The binder covered a largely hydrophobic stretch of the surface of LptB from Alphaproteobacteria, the ATP-binding protein of the lipopolysaccharide export system. Short helices and loops offered aliphatic and aromatic side chains, with a few charged groups around them.

Target sequence: MVTDTTTILECRGVVKRFGALAAVDGVDFTVQRGEVVGVGGPNGAGKTTFFDLISGLTPTTEGAIKLLGQDITGTAPHKLCHLGMARTFQLNSGFDHMSVFENVLVARAFGRRSSGGLVLTKQQDKEMARALLSEIGLDDIAAEKVAGIPILARKKLMVATALMNEPEILLLDEPVGGLTPPEIDEFIDLMLSLKSRGMTLVFIEHVMRFLTTVADRAVMMHQGKVIYDGAPDGLASDKTVSEVYLGSSGLGDAA

Starting 64-residue minibinder: MTAKEFIEELEELFKKQMKKHPELKKALEELKEKAEKSDEKEALIAALNFQVLGAYAVLKDEEQ

Computed backbone of the complex, before any changes:
């Protein structure tokens, strides 16, 4: 049976200008259902701006974005949750008094598809939250307040909150920032688990071991443009990528 | 949809909670002020954070 070969996310000629600066400059980008795409490139390459455009935090200047065949160009981020797009959020300090379980449960409010009202005490929602925390390895701290949990657990919680909305596609912006190498290995295991479930994932990372281990496909950006789109193991031998990193951060040089 | 339109939706959505929770009403007023002074991205992020505060107020009301 053909499960799905449909393009989930499609960007055509996407541009973002801030005055004279084209921070994103004619980007074509596609993601297939079940694909894991890692987005890399030097600082200032346009990666975060591009994620902001896809996730509706910043309006495009030109081009079009489709999600599941629907034109989402100009759609606000809270509406995109209803259409199946999730992006991980850094929880602010105002939520530190909430338990891990409460954080996951209230996240249902973001992506509740066309269901009536905000009713967060339904037995089904509570069962879903508990099951998800168990799958991610946070069930033993579900009752703990977020203020007291380690950074790795906070990163996993960000993923759990996004997953509560049952997304068709999940965007992660530098999800392993601040983690030690052993903690990054644990987060890789989480990402590989999501990948094995057939999830569609797009992430930004500068940690190349993470990108090359997790991604099916690497997309490298420079000066607002895509300069590489292919297998992660082709990065070190790609001359364009090597020339960019020799001139900025040295990706392909000593490595 | 603009950040202003999203904030208007949130105000209506959490109308009951703001009557019960003065701190949530104050947070909405602060959100409106921030949206006037901020670019659209900052305003949208602030509105998303307020949505979480509103959802928490609903959760606490339902636990009674």
């Amino acid at each position: 049976m053909v499960t799905d070969t449909t393009t989930i996310l499609e960007c055509r000629g996407v541009v973002k200008r801030f005055g004279a600066l084209a921070a994103v400059d004619g980007v074509d980008f596609t993601v297939q259902r079940g694909e894991v795409v890692g987005v890399g490139g030097p600082n200032g390459a346009g990666k975060t701006t591009f994620f902001d455009l896809i996730s509706g935090l910043t309006p495009t200047t030109e081009g079009a974005i489709k999600l599941l065949g629907q034109d989402i160009t100009g759609t606000a981020p809270h509406k995109l949750c209803h259409l199946g797009m999730a992006r991980t959020f850094q929880l602010n300090s105002g939520f530190d008094h909430m338990s891990v379980f409460e954080n996951v449960l209230v996240a249902r409010a973001f992506g509740r598809r066309s269901s009536g009202g905000l009713v967060l005490t339904k037995q089904q929602d509570k069962e879903m939250a508990r099951a998800l925390l168990s799958e991610i390895g946070l069930d033993d701290i579900a009752a703990e307040k977020v203020a007291g949990i380690p950074i790795l657990a906070r990163k996993k919680l960000m993923v759990a909150t996004a997953l509560m909305n049952e997304p068709e596609i999940l965007l992660l912006d530098e999800p392993v920032g601040g983690l030690t190498p052993p903690e990054i290995d644990e987060f890789i295991d989480l990402m590989l688990s999501l990948k094995s479930r057939g999830m569609t994932l797009v992430f930004i990372e500068h940690v190349m071991r993470f990108l090359t281990t997790v991604a099916d496909r690497a997309v490298m950006m420079h000066q607002g443009k895509v300069i590489y789109d292919g297998a992660p193991d082709g990065l070190a031998s790609d001359k364009t990528v090597s020339e960019v990193y020799l001139g900025s951060s040295g990706l392909g040089d000593a490595a | 949809m603009t950040a202003k339109e999203f904030i208007e939706e949130l105000e209506e959505l959490f109308k009951k909670q703001m009557k019960k929770h003065p701190e949530l009403k104050k947070a909405l007023e602060e959100l409106k002020e921030k949206a006037e002074k901020s670019d659209e991205k900052e305003a949208l992020i602030a509105a998303l954070n307020f949505q979480v505060l509103g959802a928490y107020a609903v959760l606490k009301d339902e636990e009674q």

All structures and binding changes here were predicted by a computational model, and none was observed in an experiment.

The binder's third helix made most of the contacts, running from the target's D52 and L57, past P77, F95 and F110, to E102 and the loop spanning L118 to T121. Its first helix touched the target's H78, K79 and L118. Each round applied one or more swaps to the current lead, initially the starting design, and was compared with it.

Round 1 made V52I, which was predicted to strengthen binding. In the third helix, both valine and isoleucine lay against the target's F95 and F110. Isoleucine's extra carbon probably filled the space beside these rings more fully, and the binder's N49 also picked up a contact with F95. This design became the current lead.

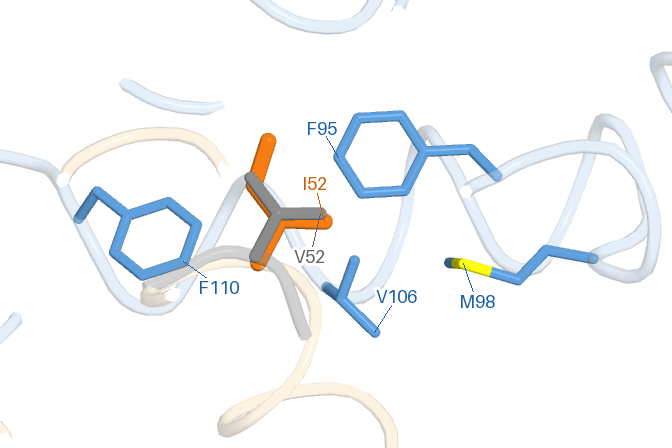
V52I among the target's F95, M98, V106 and F110, with the old side chain gray, the new one orange and target residues blue. Dashes in these pictures mark polar contacts in a single prediction; some don't hold up in repeat predictions, and the text doesn't count them.

In round 2, F6N+L59F was strongly disfavored by the calculation, which found no reliable bound arrangement. The binder's F6 had rested on the target's H78, while its L59 had nestled among E102, L105, V106 and L120. Asparagine may have given up useful ring packing, or phenylalanine may have crowded a site that fitted leucine; the two effects could not be separated.

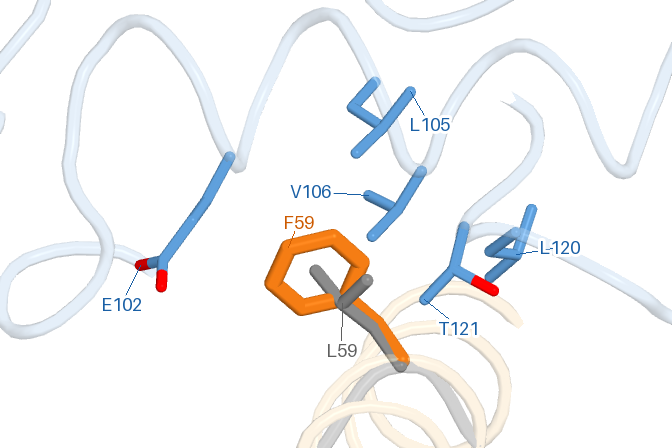
L59F laid onto the earlier pose, beside the target's E102, L105, V106 and L120.

Round 3, N49Q, was predicted to weaken binding greatly. The asparagine, in the third helix, had touched the target's F95, and with glutamine the model could not place the binder with confidence. That contact did not explain why lengthening an amide by one carbon cost so much.

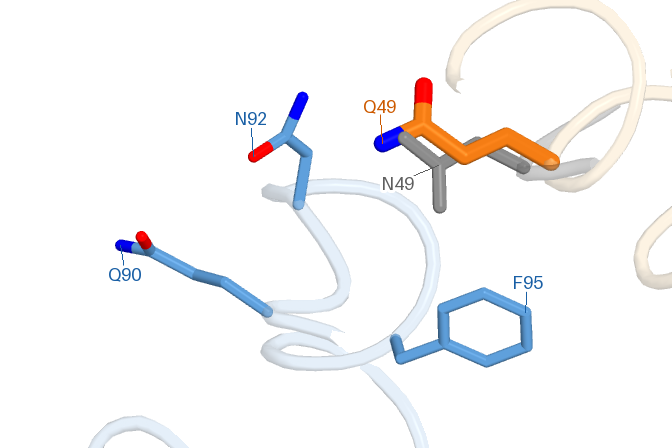
N49Q near the target's Q90, N92 and F95.

K41R, in round 4, was expected to hurt badly. Like lysine, arginine formed a salt bridge with the target's D52 and lay against L57 from the start of the third helix. The unchanged contacts left the result unexplained, but keeping a charge evidently did not guarantee an equivalent design.

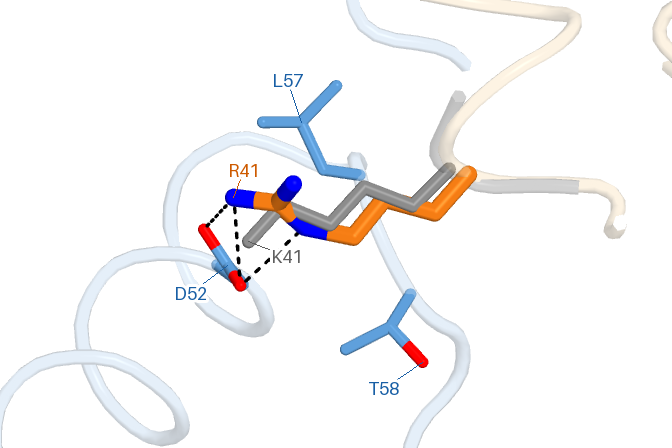
K41R beside the target's D52, L57 and T58.

With K60T in round 5, the design was predicted to bind far more weakly and had no dependable pose. The lysine, late in the third helix, had formed a salt bridge with the target's E102. A long, positive side chain may suit this acidic neighborhood better than short, neutral threonine.

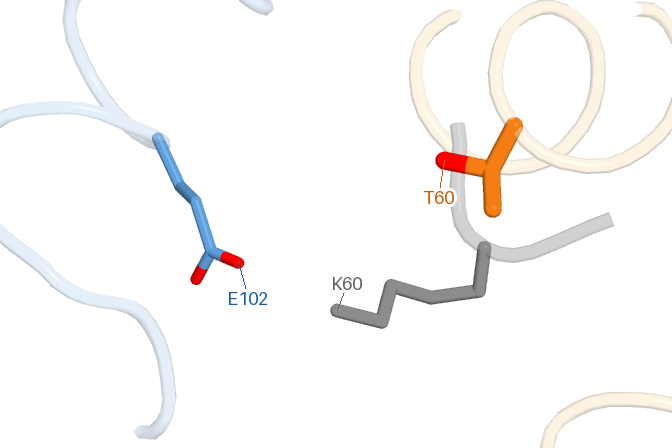
K60T near the target's E102.

Round 6 introduced E62L, which the calculation heavily disfavored. Near the binder's C-terminus, glutamate had lain along the target's V119, L120 and T121 and hydrogen-bonded to the backbone of the latter two. Leucine kept only a contact with T121. Its side chain cannot form hydrogen bonds, which probably made it a poor partner for exposed loop backbone.

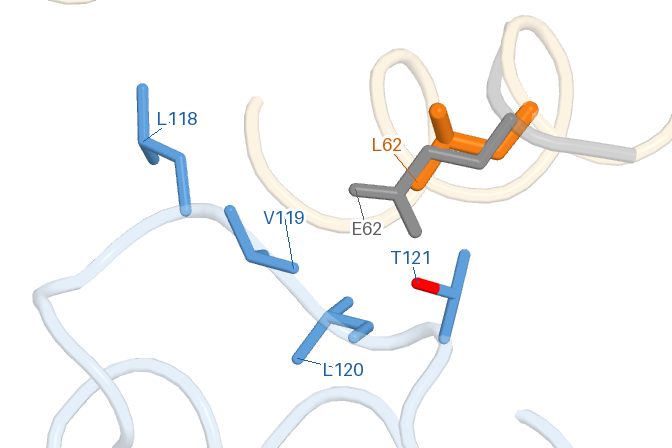
E62L along the target's loop from L118 to T121.

Y56L, in round 7, was predicted to weaken binding sharply, and no convincing complex emerged. From the third helix, tyrosine had spread over the target's H97, M98 and E102. This partly polar patch plausibly suited a broad ring with a hydroxyl, and leucine offered neither.

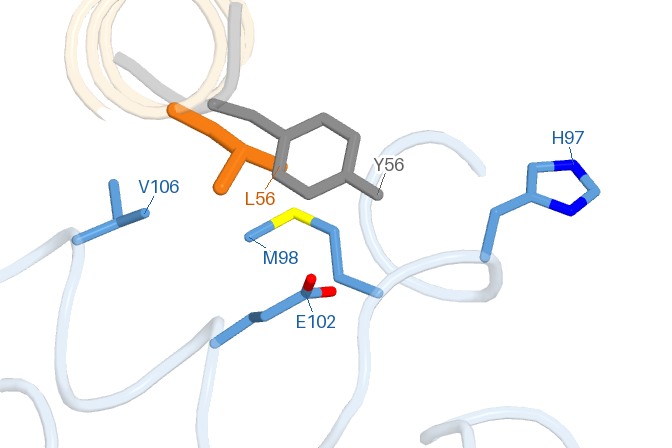
Y56L beside the target's H97, M98, E102 and V106.

Round 8 combined E9D+L44Y+N49I+Y56H and was expected to hurt greatly. The binder's position became uncertain, so new contacts could not be read. The swaps had shortened the first-helix acid that originally paired with the target's K79, enlarged the residue on L57 and P77, removed the amide beside F95, and shrunk the ring on H97 and M98. Any of these could have contributed.

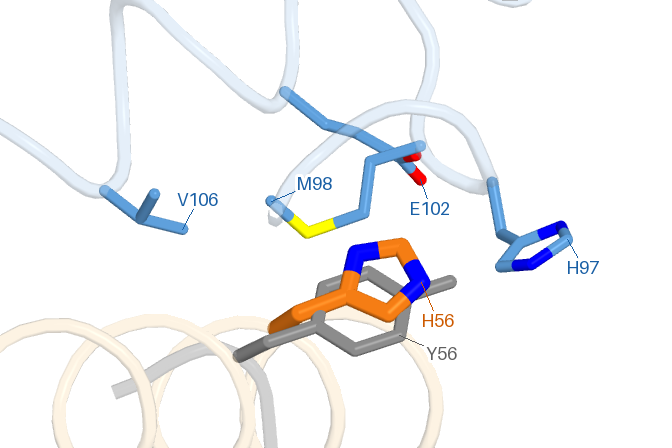
Y56H near the target's H97, M98, E102 and V106.

In round 9, L13A+L44Y+I52A+V58I was predicted to bind much more weakly. The binder's Y44 kept the contacts with the target's L57 and P77 and added a hydrogen bond to H78. However, A13 no longer reached the target's L118, I58 lost hold of L118 and L120, and A52 kept F110 but not F95. The scattered packing losses probably outweighed one new hydrogen bond, so this was no verdict on tyrosine itself.

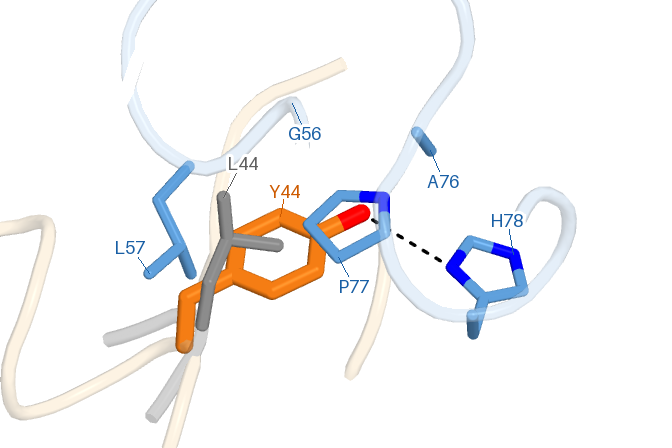
L44Y beside the target's L57, A76, P77 and H78.

Round 10 made L44W+L48F, which was strongly favored by the calculation. These positions sat one turn apart on the third helix. Tryptophan retained leucine's contacts with the target's L57 and P77 and extended to A76 and H78. Phenylalanine retained P77, H78 and F89 and added F110. The broad rings probably covered this patch more completely than two leucines, although neither was tested alone. Both were carried into the current lead.

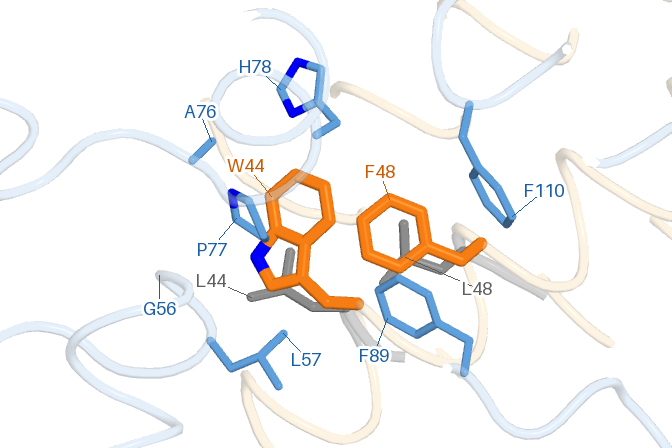
L44W and L48F among the target's L57, A76, P77, H78, F89 and F110.

E9Y+Q51I+A55G+K60R, in round 11, was predicted to weaken binding severely and yielded no trustworthy pose. The binder's Q51 had hydrogen-bonded to the backbone of the target's A109, which an isoleucine side chain cannot do, and glycine at 55 may have destabilized the third helix. E9 had only grazed the target's S114, while K60 had paired with E102. No single swap could be blamed.

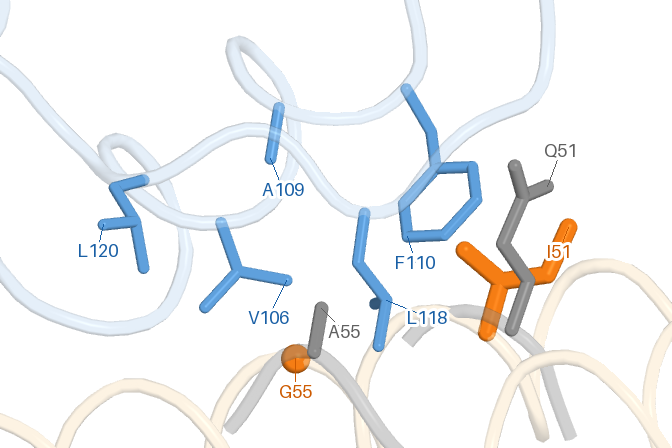
Q51I and A55G near the target's V106, A109, F110, L118 and L120.

Round 12, F6Y+F14Y, was expected to leave binding about the same, and the current lead stayed. In the first helix, Y6 rested on the target's H78 as phenylalanine had, whereas Y14 only brushed L118, where F14 had packed. These peripheral sites appeared to tolerate added hydroxyls without profiting from them.

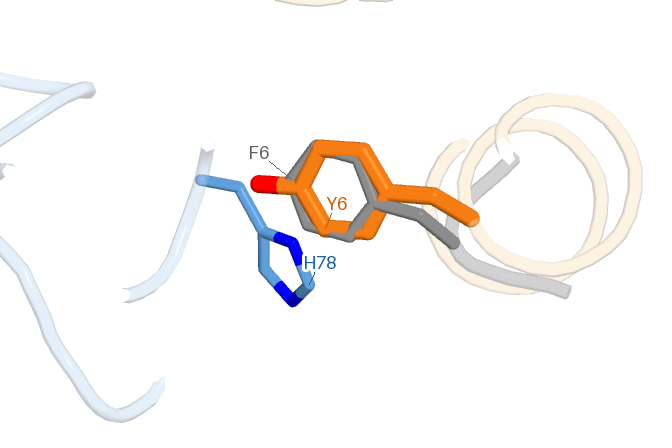
F6Y beside the target's H78.

In round 13, F6Y+L31F+N49H+K60R made little predicted difference and was not adopted. Y6 again lay on the target's H78, and position 31, in the second helix, lost its faint touch on N92. H49 only skimmed the target's L91 and F95, where asparagine had packed against N92 and F95. R60 made no lasting contact, suggesting that the salt bridge to the target's E102 was dispensable here, provided a positive residue remained or other changes compensated.

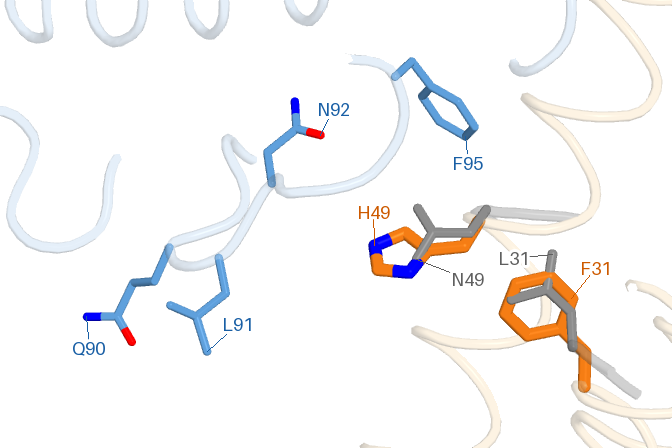
N49H and L31F near the target's Q90, L91, N92 and F95.

L13F+W44E, in round 14, was heavily disfavored by the calculation, with no credible docked arrangement. Glutamate replaced the ring covering the target's L57, A76, P77 and H78, and a charge on that mostly nonpolar patch was a likely cost. The binder's L13, which by then touched the target's R112, also changed and may have shared the blame.

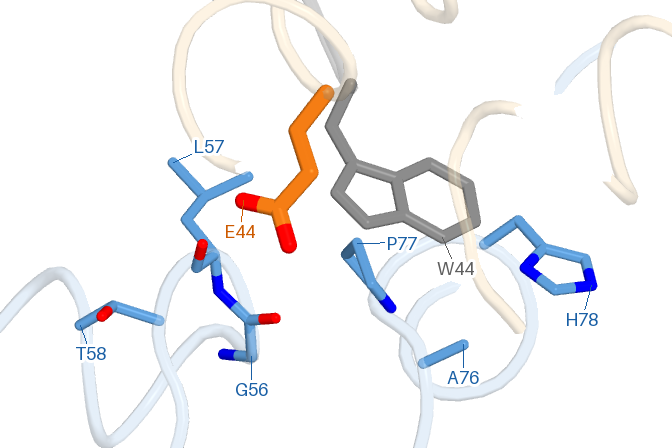
W44E laid onto the earlier pose, beside the target's L57, A76, P77 and H78.

With L13S+A27K+N49Q+I52M in round 15, the design was predicted to bind more tightly. Methionine at 52 kept the target's F110 but traded F95 and V106 for L91 and M98. Q49 moved from N92 and F95 to L91, which the binder's F48 now also reached. S13 met the target's S115 instead of R112, and K27, previously an alanine without steady contacts, just brushed G94.

Flexible methionine may have allowed better packing around the target's L91, though no swap was isolated. N49Q had been strongly disfavored alone in round 3, so its effect apparently depended on its surroundings. All four swaps entered the current lead.

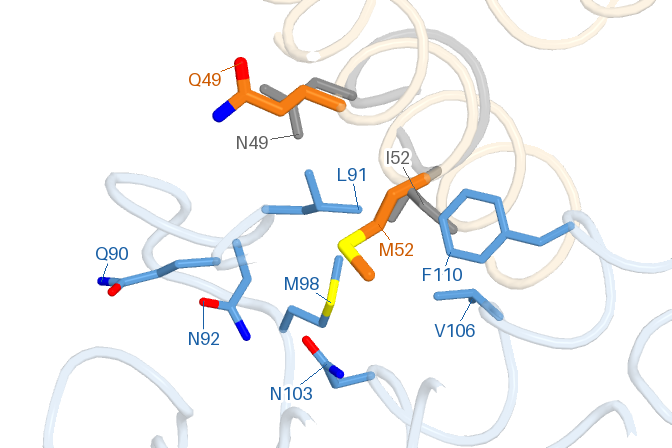
I52M and N49Q among the target's L91, N92, M98, V106 and F110.

Round 16 made E40D, which was predicted to be roughly neutral and was not kept. Glutamate had barely reached the target's L57, and aspartate made similarly faint contact with L57 and P59. The length of an acid at the rim seemed to matter little.

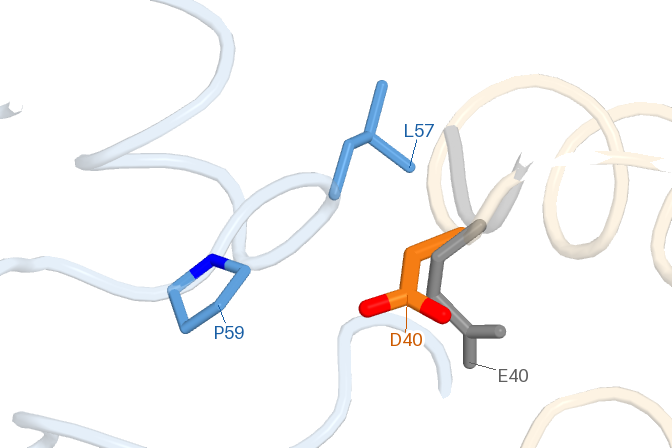
E40D near the target's L57 and P59.

F48M+Q49V, in round 17, was expected to hurt considerably. Methionine kept the target's F110 and touched F89, but lost phenylalanine's contacts with P77, H78 and L91. Valine contacted F95 instead of L91. Together the swaps seemed to loosen the middle of the interface, and the binder's E62 also lost its hydrogen bond to the backbone of the target's L120.

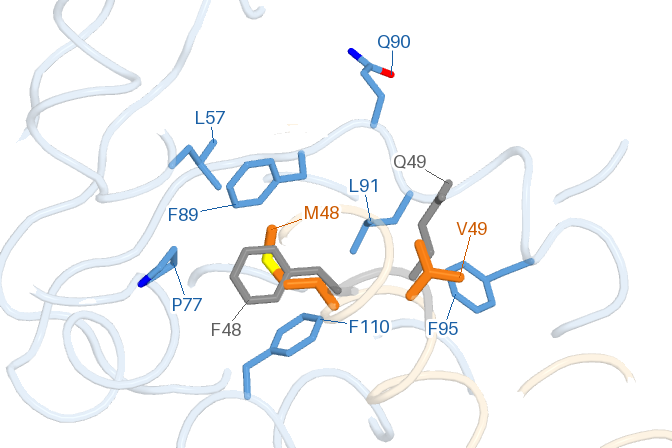
F48M and Q49V among the target's P77, F89, L91, F95 and F110.

The best design overall came from round 15 and differed from the start by L13S+A27K+L44W+L48F+N49Q+V52M. It had a confidently modelled interface and was predicted to bind far more tightly than the starting design.

Final sequence: MTAKEFIEELEESFKKQMKKHPELKKKLEELKEKAEKSDEKEAWIAAFQFQMLGAYAVLKDEEQ

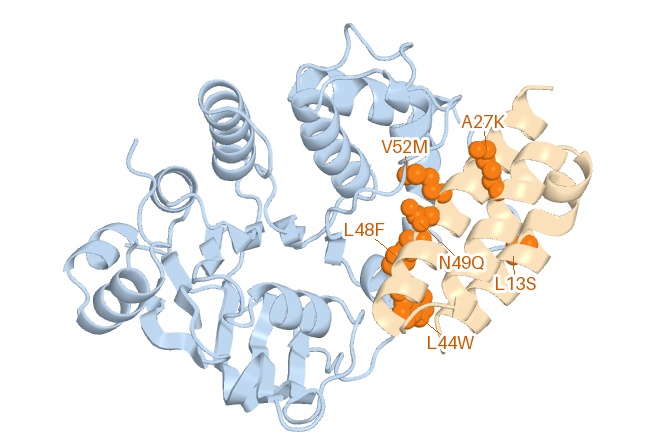
The final complex, with the target pale blue, the binder pale orange and side chains that differ from the start as orange spheres.

For this target, the predictions favored a helix with large aromatic residues at 44 and 48, covering the target's L57, P77, H78 and F110, and a sizeable nonpolar residue at 52, reaching F110 and its neighbors. They also favored keeping tyrosine at 56 against the target's H97 and M98, glutamate at 62 for the backbone of L120 and T121, lysine at 41 beside D52, and a long, positive residue at 60. With less direct evidence, they supported retaining Q51 by the target's A109 and L59 by V106 and L120. Position 49 depended on context, while 6, 14 and 40 tolerated conservative swaps. The changes to avoid, by these predictions, were shrinking the central hydrophobic side chains, putting a charge at 44, and replacing backbone hydrogen-bond partners with purely nonpolar residues.